# Designing a minibinder for Mycoplasma mannitol-specific phosphotransferase enzyme IIA component

Target sequence: MLETKNIYKKIYLNKTFNSKQECLDYLKELLKQENVSLEYIDSINKREEDCSFNIGSKIAIPHGIYEGMLSLKNSLIVVIHLQKPLIWDNSEVQLVIGLALKQEDQIDMLQNIAINAMNDDLFNDLLKNPTIDKVISFCTKQ

Starting binder: METRKEERRRRLEERVKREFKEVREFYESSKSFIERILDSDPDDPDLIEEVDEFFDFFDIVLFWALKYVLRQQEQEEEEEEEEEERQ

In silico complex, binder last:
């Protein structure tokens, strides 16, 4: 088991939802269980109104706004792997990476995600045969 | 040794690292500048609101840049596949 410094990771595999909103509601409950501030969690709704969390490549990255980030006490990501793709604002998503990070760590995490999403063989394997270690590797610096 | 697909991926990864380095440097410079301005009147609610709006806009642009990078990868894959078919 590999330790990742400064960022807690909670990973949920093979989940199924009927809609984007069901998935987001599930994510928000997980964030509450991890003691993420309600201010930050509420800000996630506001952020999606401005721009979809779907970044393409079957990935969505729910997160809050900058003001909400200021209330965070700990760095956390919650990753939800979907057993079947879910239509999310007109394209499929199968990996949902919820961020509760300050802006500095968020920039670094987005770099990690972008680079790892470019490795089609590893990413397709992660989606088809998910494991906690594969998800951790997907979110880790190269 | 390195396949053509692996070469393309490595090239795109280097581009992403360069672009995110520029994004990180922009964020840090902007934050440093704004913090110095806030030191003069840290309790002005209009100034605080404008700073919050600036960094919220930064986040939106950052995610658009991420979408752009991933879309460019798809386009370059398609172009390289078309070139290979000519040979």
């Amino acid at each position: 088991m590999l330790e990742t410094k400064n960022i807690y990771k909670k990973i949920y595999l093979n989940k199924t939802f009927n809609s984007k909103q069901e998935c987001l509601d599930y994510l928000k409950e997980l964030l509450k269980q991890e003691n993420v501030s309600l201010e930050y969690i509420d800000s996630i709704n506001k952020r999606e109104e401005d721009c979809s969390f779907n970044i393409g490549s079957k990935i969505a990255i729910p997160h809050g706004i900058y003001e909400g980030m200021l209330s965070l006490k700990n760095s956390l990501i919650v990753v939800i792997h979907l057993q079947k793709p879910l239509i999310w604002d007109n394209s499929e998503v199968q990996l949902v990476i919820g961020l509760a990070l300050k802006q500095e760590d968020q920039i670094d995490m987005l770099q990690n995600i972008a680079i790892n999403a470019m490795n089609d063989d590893l990413f397709n394997d992660l989606l088809k045969n998910p494991t906690i270690d594969k998800v951790i590797s997907f979110c880790t610096k190269q | 040794m390195e396949t053509r697909k692996e070469e393309r991926r490595r090239r795109l990864e280097e581009r992403v690292k360069r672009e995110f380095k520029e994004v990180r440097e922009f964020y840090e410079s902007s934050k440093s500048f704004i913090e110095r301005i806030l030191d003069s009147d840290p309790d002005d609610p209009d100034l605080i609101e404008e700073v919050d709006e600036f960094f919220d806009f930064f986040d939106i642009v950052l995610f658009w840049a991420l979408k752009y990078v991933l879309r460019q990868q798809e386009q370059e894959e398609e172009e390289e596949e078309e070139e290979e078919e000519r040979q």

All structures and binding effects here are computed predictions, however plausible, and none is measured.

## Contacts along both binder helices

Problem: In the starting binder, our initial template, Lys5 pairs with target Asp121, Phe20 lies against target Ile107, Leu110 and Gln111, and Lys67 meets target Ile55. What do K5R, F20W and K67M do together?

Solution: They are expected to hurt badly. No reliable bound structure emerges, and the blame cannot be assigned from this mutant alone.

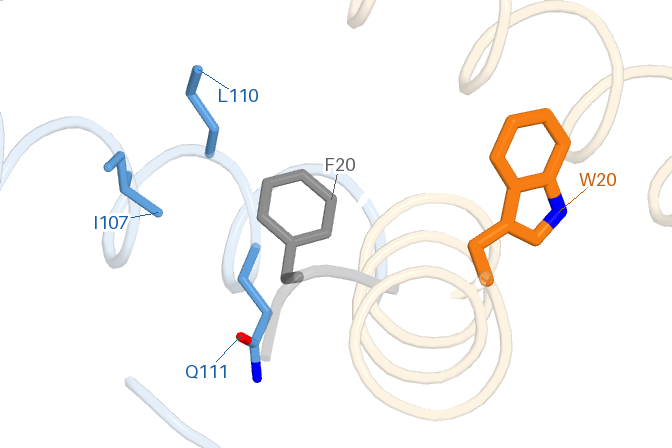
F20W overlaid on the template's pose near target Ile107, Leu110 and Gln111, with the old side chain gray, the new one orange and target residues blue. Each close-up shows one of several predicted models, with close polar atoms joined by dashes; a bond that most other predictions lack is treated as absent in the text.

Problem: Binder Asp52, on helix 2, sits near the like-charged target Glu67. How does D52Y fare?

Solution: The swap is expected to hurt severely, leaving the binding mode uncertain. It removes a possible repulsion, but the ring may be too bulky here.

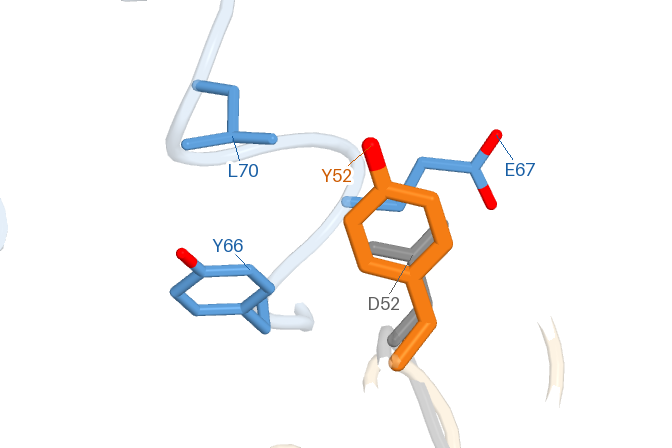
D52Y near target Tyr66, Glu67 and Leu70.

Problem: Binder Glu28, on helix 1, has no lasting target contact. What does E28R change?

Solution: It is expected to help, and this mutant becomes the template. Arg28 rests against target Glu104 and forms a salt bridge with it, so reversing the charge probably turns an acidic neighbor into a partner.

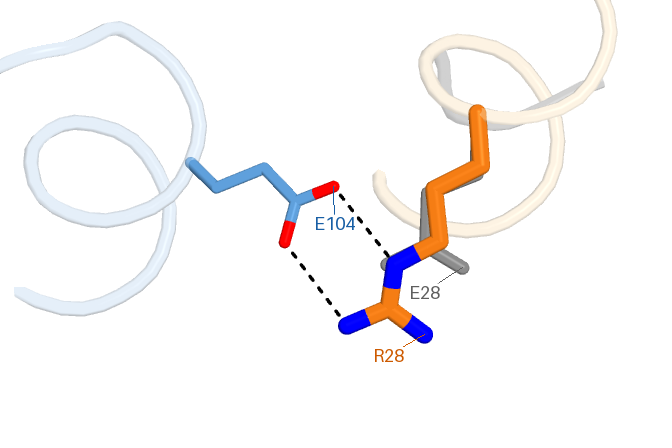
E28R beside target Glu104.

Problem: Binder Lys17, on helix 1, leans on target Ile115. What happens with K17L?

Solution: Leucine is expected to hurt greatly, and no dependable complex is predicted. The contacts do not explain why, since leucine would normally suit an isoleucine neighbor.

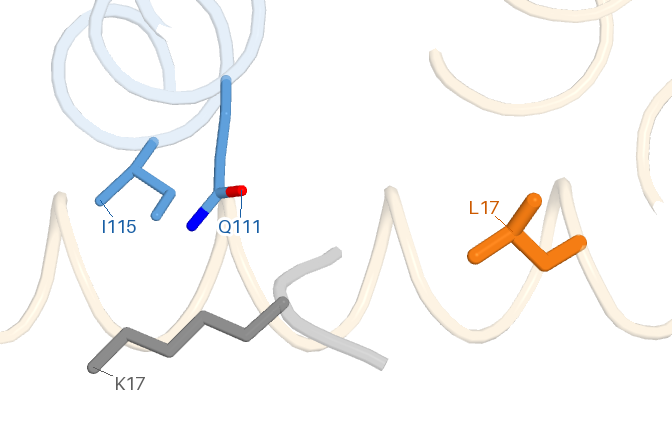
K17L overlaid on the template's pose near target Gln111 and Ile115.

## The binding face of helix 2

Problem: Binder Leu62 nestles against target Leu110. What is the effect of L62Q?

Solution: Expect it to hurt considerably. Gln62 only grazes target Gln106, Ile107 and Leu110. Elsewhere, binder Arg9, Phe20 and Asp56 lose contact with target Met118, Ile107 and the Tyr66 backbone, respectively. A polar amide in this hydrophobic patch probably unsettles the wider fit.

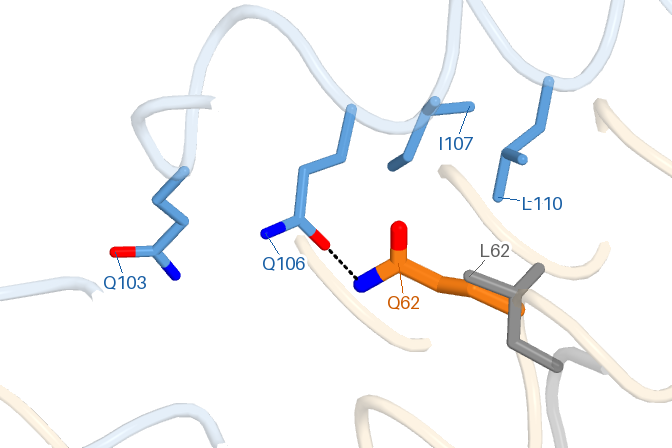
L62Q among target Gln103, Gln106, Ile107 and Leu110.

Problem: Binder Leu12 touches target Met118, binder Ile60 touches target Asp50, and binder Phe63 spans target Ile55, Ile61, His63 and Leu110. What follows from L12M, I60L and F63I?

Solution: Little change is expected, and the template stays. Met12 and Leu60 keep the same partners, while Ile63 retains only target His63. Staying hydrophobic may be enough here, though the swaps could offset one another.

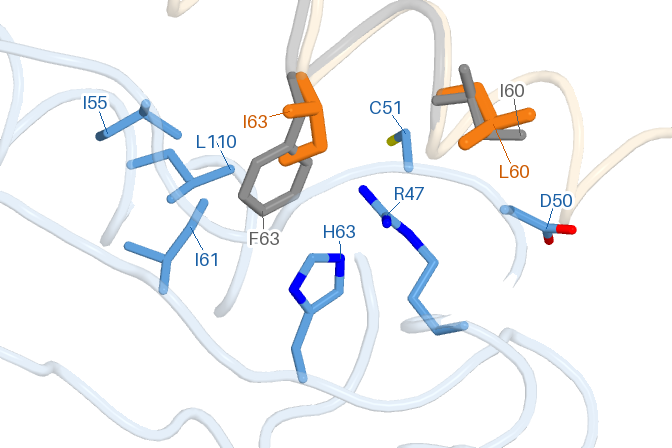
F63I and I60L near target Asp50, Ile55, Ile61, His63 and Leu110.

Problem: Binder Phe55 lies against target Tyr66. How does F55L compare?

Solution: It is expected to hurt. Leu55 still reaches the tyrosine, but probably covers it less well than an aromatic ring does.

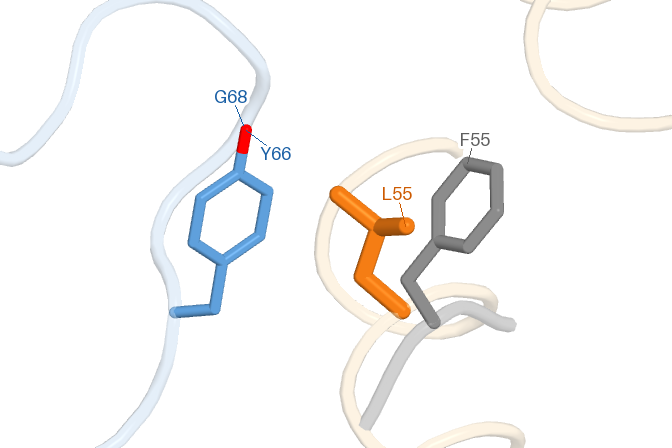
F55L near target Tyr66 and Gly68.

Problem: Binder Asp56 hydrogen-bonds to the backbone of target Tyr66. What does D56N do?

Solution: The expected effect is neutral, so the swap is not kept. Asn56 preserves that bond and adds one to target Glu67, while binder Glu74 gains one to target Ser57. In this template, hydrogen bonding at position 56 seems to matter more than charge.

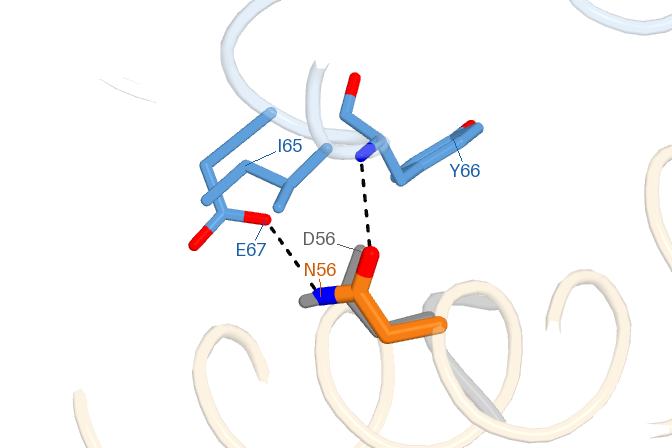
D56N beside target Ile65, Tyr66 and Glu67.

## The target's Ile107–Met118 stretch and Ile55 loop

Problem: Binder Arg24 touches target Ile107, pairs with Asp108 and hydrogen-bonds to Gln111. Binder Phe63 covers target Ile55, Ile61, His63 and Leu110, and binder Lys67 also meets Ile55. What comes of R24K, F63I and K67F?

Solution: Together they are expected to hurt sharply. Lys24 keeps the salt bridge but trades its other partners for target Glu104. Ile63 holds only target His63 and Leu110, Phe67 meets target Ile55 and Gly56, and binder Asp56 gains target Ile65. Since F63I was tolerated in another combination, suspicion leans toward the other swaps.

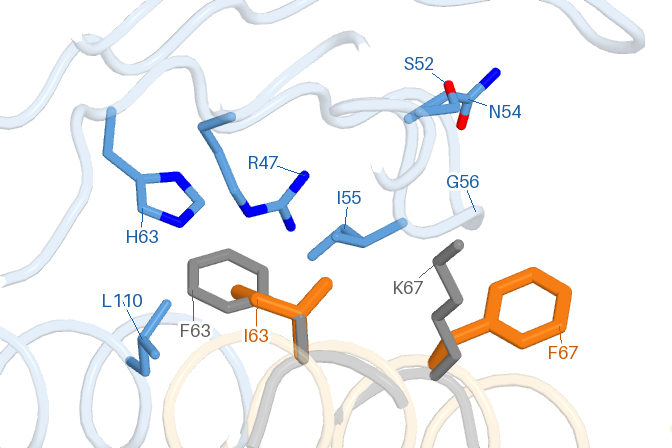
F63I and K67F near target Ile55, Gly56, His63 and Leu110.

Problem: Binder Glu13 rests on target Ile115, binder Arg28 pairs with target Glu104, and binder Asp56 bonds to the target's Tyr66 backbone. What about E13D, R28A and D56N?

Solution: This mutant is expected to hurt a great deal. Asp13 only brushes target Ile115 and Met118, and Ala28 loses its partner. Binder Lys5 and Arg9 also let go of target Asp121 and Met118, respectively. Asn56 keeps its bond and leans on Tyr66. D56N alone was neutral, so the shortened helix 1 side chains are the likelier cause.

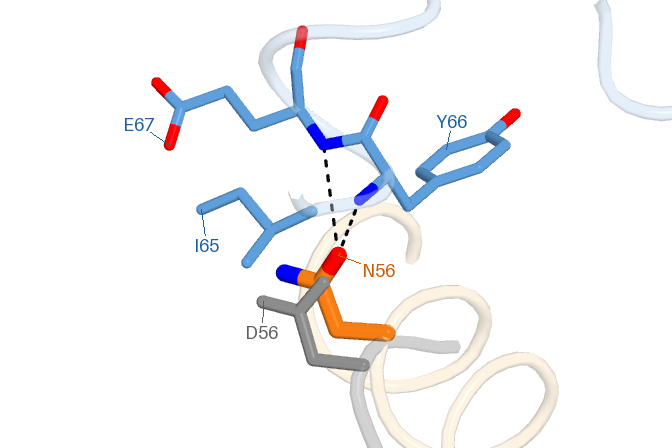
D56N near target Ile65, Tyr66 and Glu67.

Problem: Binder Lys67 lies on target Ile55. What does K67M do by itself?

Solution: It is expected to hurt badly, with no trustworthy placement of the binder. Methionine has similar length but lacks the charged tip, which may be needed beside this loop. This swap could account for the first mutant's result.

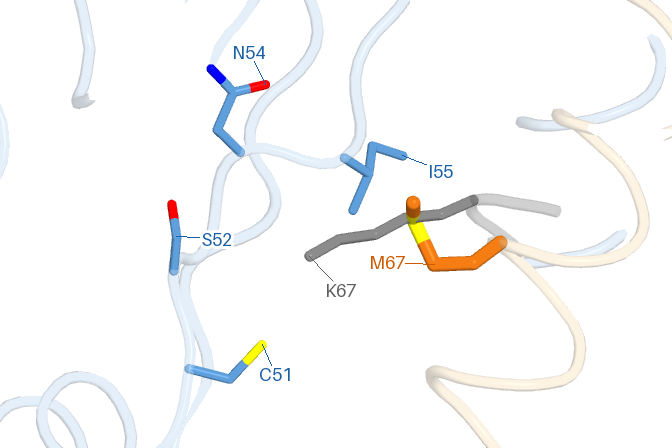
K67M near target Cys51, Ser52, Asn54 and Ile55.

Problem: Binder Ile34 has no stable target contact. Binder Asp59 pairs with target Arg47 and hydrogen-bonds to His63 and Gln106, while binder Lys67 touches target Ile55. How do I34F, D59N and K67R fare?

Solution: The combination is expected to help and becomes the template. Phe34 stays off the target, Asn59 bonds to target Gln103 and Gln106, and Arg67 keeps Ile55 while bonding to the backbone of target Ser52 and Asn54. Binder Asp56 takes over the Arg47 salt bridge and, along with binder Asp52, settles against target Tyr66. Binder Lys5, Phe58 and Ile60 lose target Asp121, Gln103 and Asp50, respectively. The rearranged polar network may explain the gain, but no swap can be credited individually.

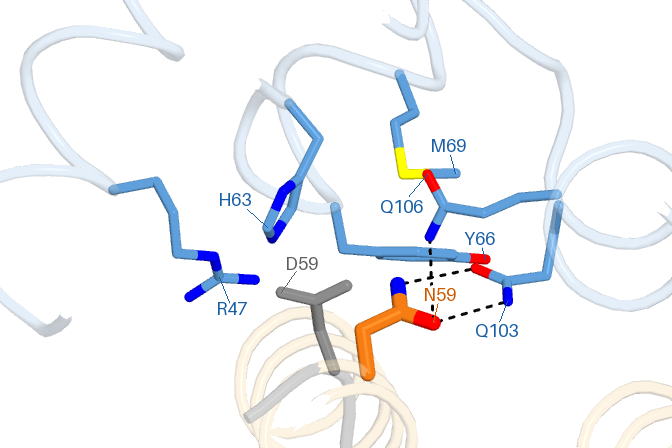
D59N among target Arg47, His63, Gln103 and Gln106.

## Around target Tyr66 and the interface edges

Problem: Binder Asp52 touches target Tyr66 near Glu67. Binder Asp56, close to target Asp50, holds Arg47 and Tyr66, while binder Phe57 has no regular partner. What do D52Y, D56N and F57T produce?

Solution: They are expected to hurt severely, and the binder finds no convincing position. D52Y was damaging before, and D56N now removes a charge that pairs with target Arg47, so either could contribute.

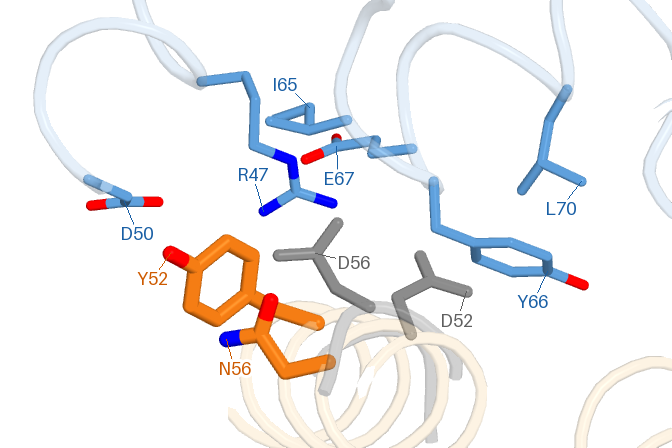
D56N and D52Y overlaid on the template's pose near target Arg47, Asp50, Tyr66 and Glu67.

Problem: With binder Asp52 now against target Tyr66 and still near Glu67, how does D52Y alone behave?

Solution: Again it is expected to hurt greatly, with no reliable complex. Tyrosine thus suits neither template, perhaps through crowding, and is enough to explain the previous result.

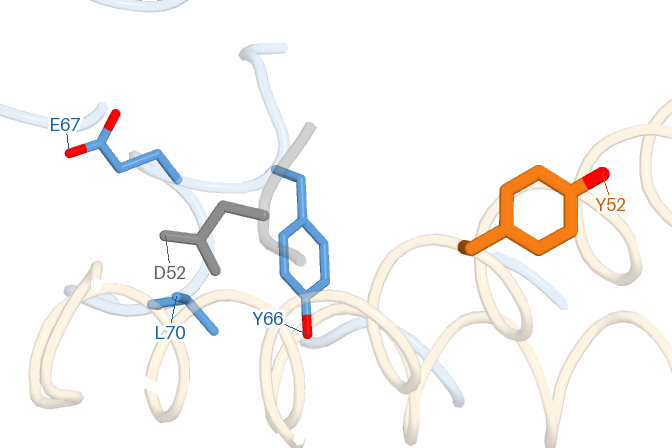
D52Y overlaid on the template's pose near target Tyr66, Glu67 and Leu70.

Problem: Binder Tyr27 covers target Gln103, Glu104 and Ile107, whereas binder Met1 and Glu35 make no persistent contact. What results from M1N, Y27N and E35D?

Solution: The set is expected to hurt heavily, leaving the docking unresolved. Losing the Tyr27 ring is the natural suspect, though that swap is not tested alone.

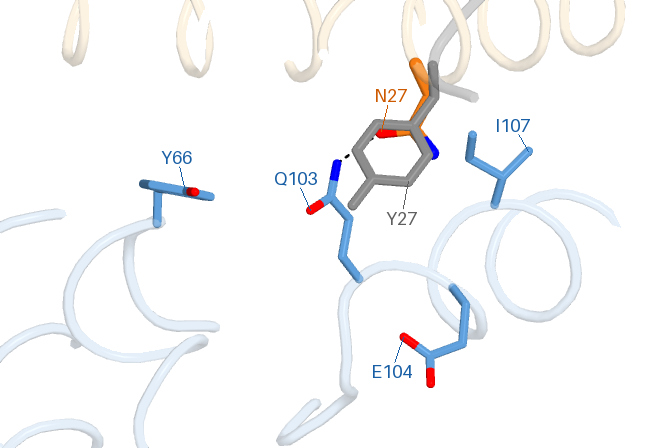
Y27N near target Tyr66, Gln103, Glu104 and Ile107.

Problem: Binder Tyr27 lies across target Gln103, Glu104 and Ile107, and binder Asp52 adjoins target Tyr66 and Glu67. Binder Phe63 sits among target Ile61, His63, Leu99, Gln106 and Leu110. What do Y27M, D52E and F63Y do?

Solution: Expect them to hurt badly, with no credible bound arrangement. A lost ring, a longer acid near target Glu67 or a hydroxyl in a largely hydrophobic pocket could each be responsible.

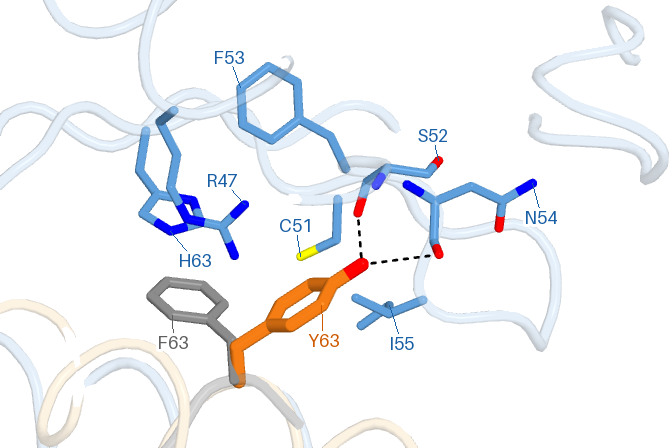
F63Y near target Arg47, Ile55 and His63.

Problem: Binder Gln72, on helix 2, does not consistently touch the target. Does Q72V matter?

Solution: No real difference is expected, and the template stands. Val72 also stays clear of the target, which probably explains this, although binder Asp52 slips off target Tyr66.

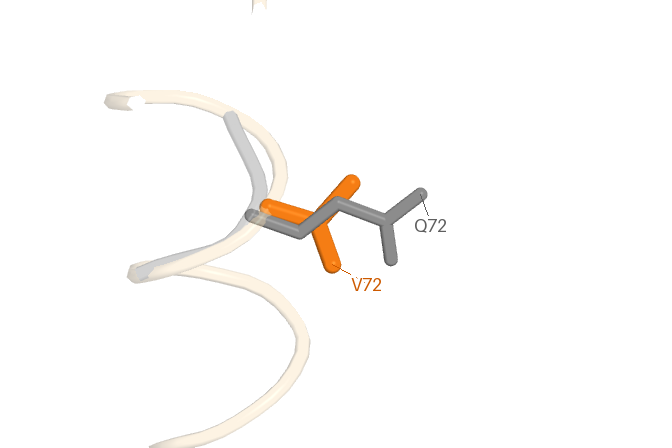
Q72V, with no target residue close enough to draw.

## What this target wants from a binder

The best design carries E28R, I34F, D59N and K67R, and its interface is predicted with confidence.

Final binder: METRKEERRRRLEERVKREFKEVREFYRSSKSFFERILDSDPDDPDLIEEVDEFFDFFNIVLFWALRYVLRQQEQEEEEEEEEEERQ

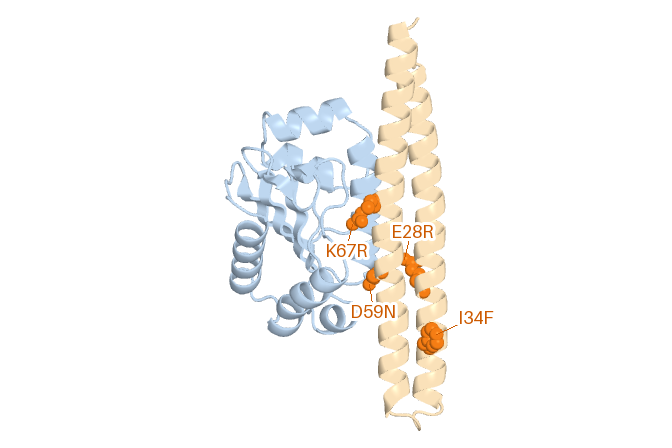
The final complex, with the target pale blue, the binder pale orange and side chains that differ from the start as orange spheres.

The predictions favor hydrophobic cover for target Ile107 and Leu110, supplied by binder Phe20, Leu62 and Phe63, although isoleucine at 63 passes in one combination. An aromatic ring is preferred at binder position 55, against target Tyr66, and probably at 27.

Around that core, they favor binder Arg28 opposite target Glu104, with Arg24 retained at target Asp108 and Lys17 at target Ile115. On helix 2, the preferred design combines hydrogen-bonding Asn59, Asp56 paired with target Arg47, and a long, basic side chain at 67 beside the target's Ile55 loop.

The clearest binder swaps to avoid, each predicted to weaken binding greatly on its own, are K17L, D52Y, L62Q and K67M. Shortening binder Glu13 and Arg28 together also looks risky. A hydrophobic neighbor on this target does not necessarily call for replacing a lysine with a hydrophobic residue.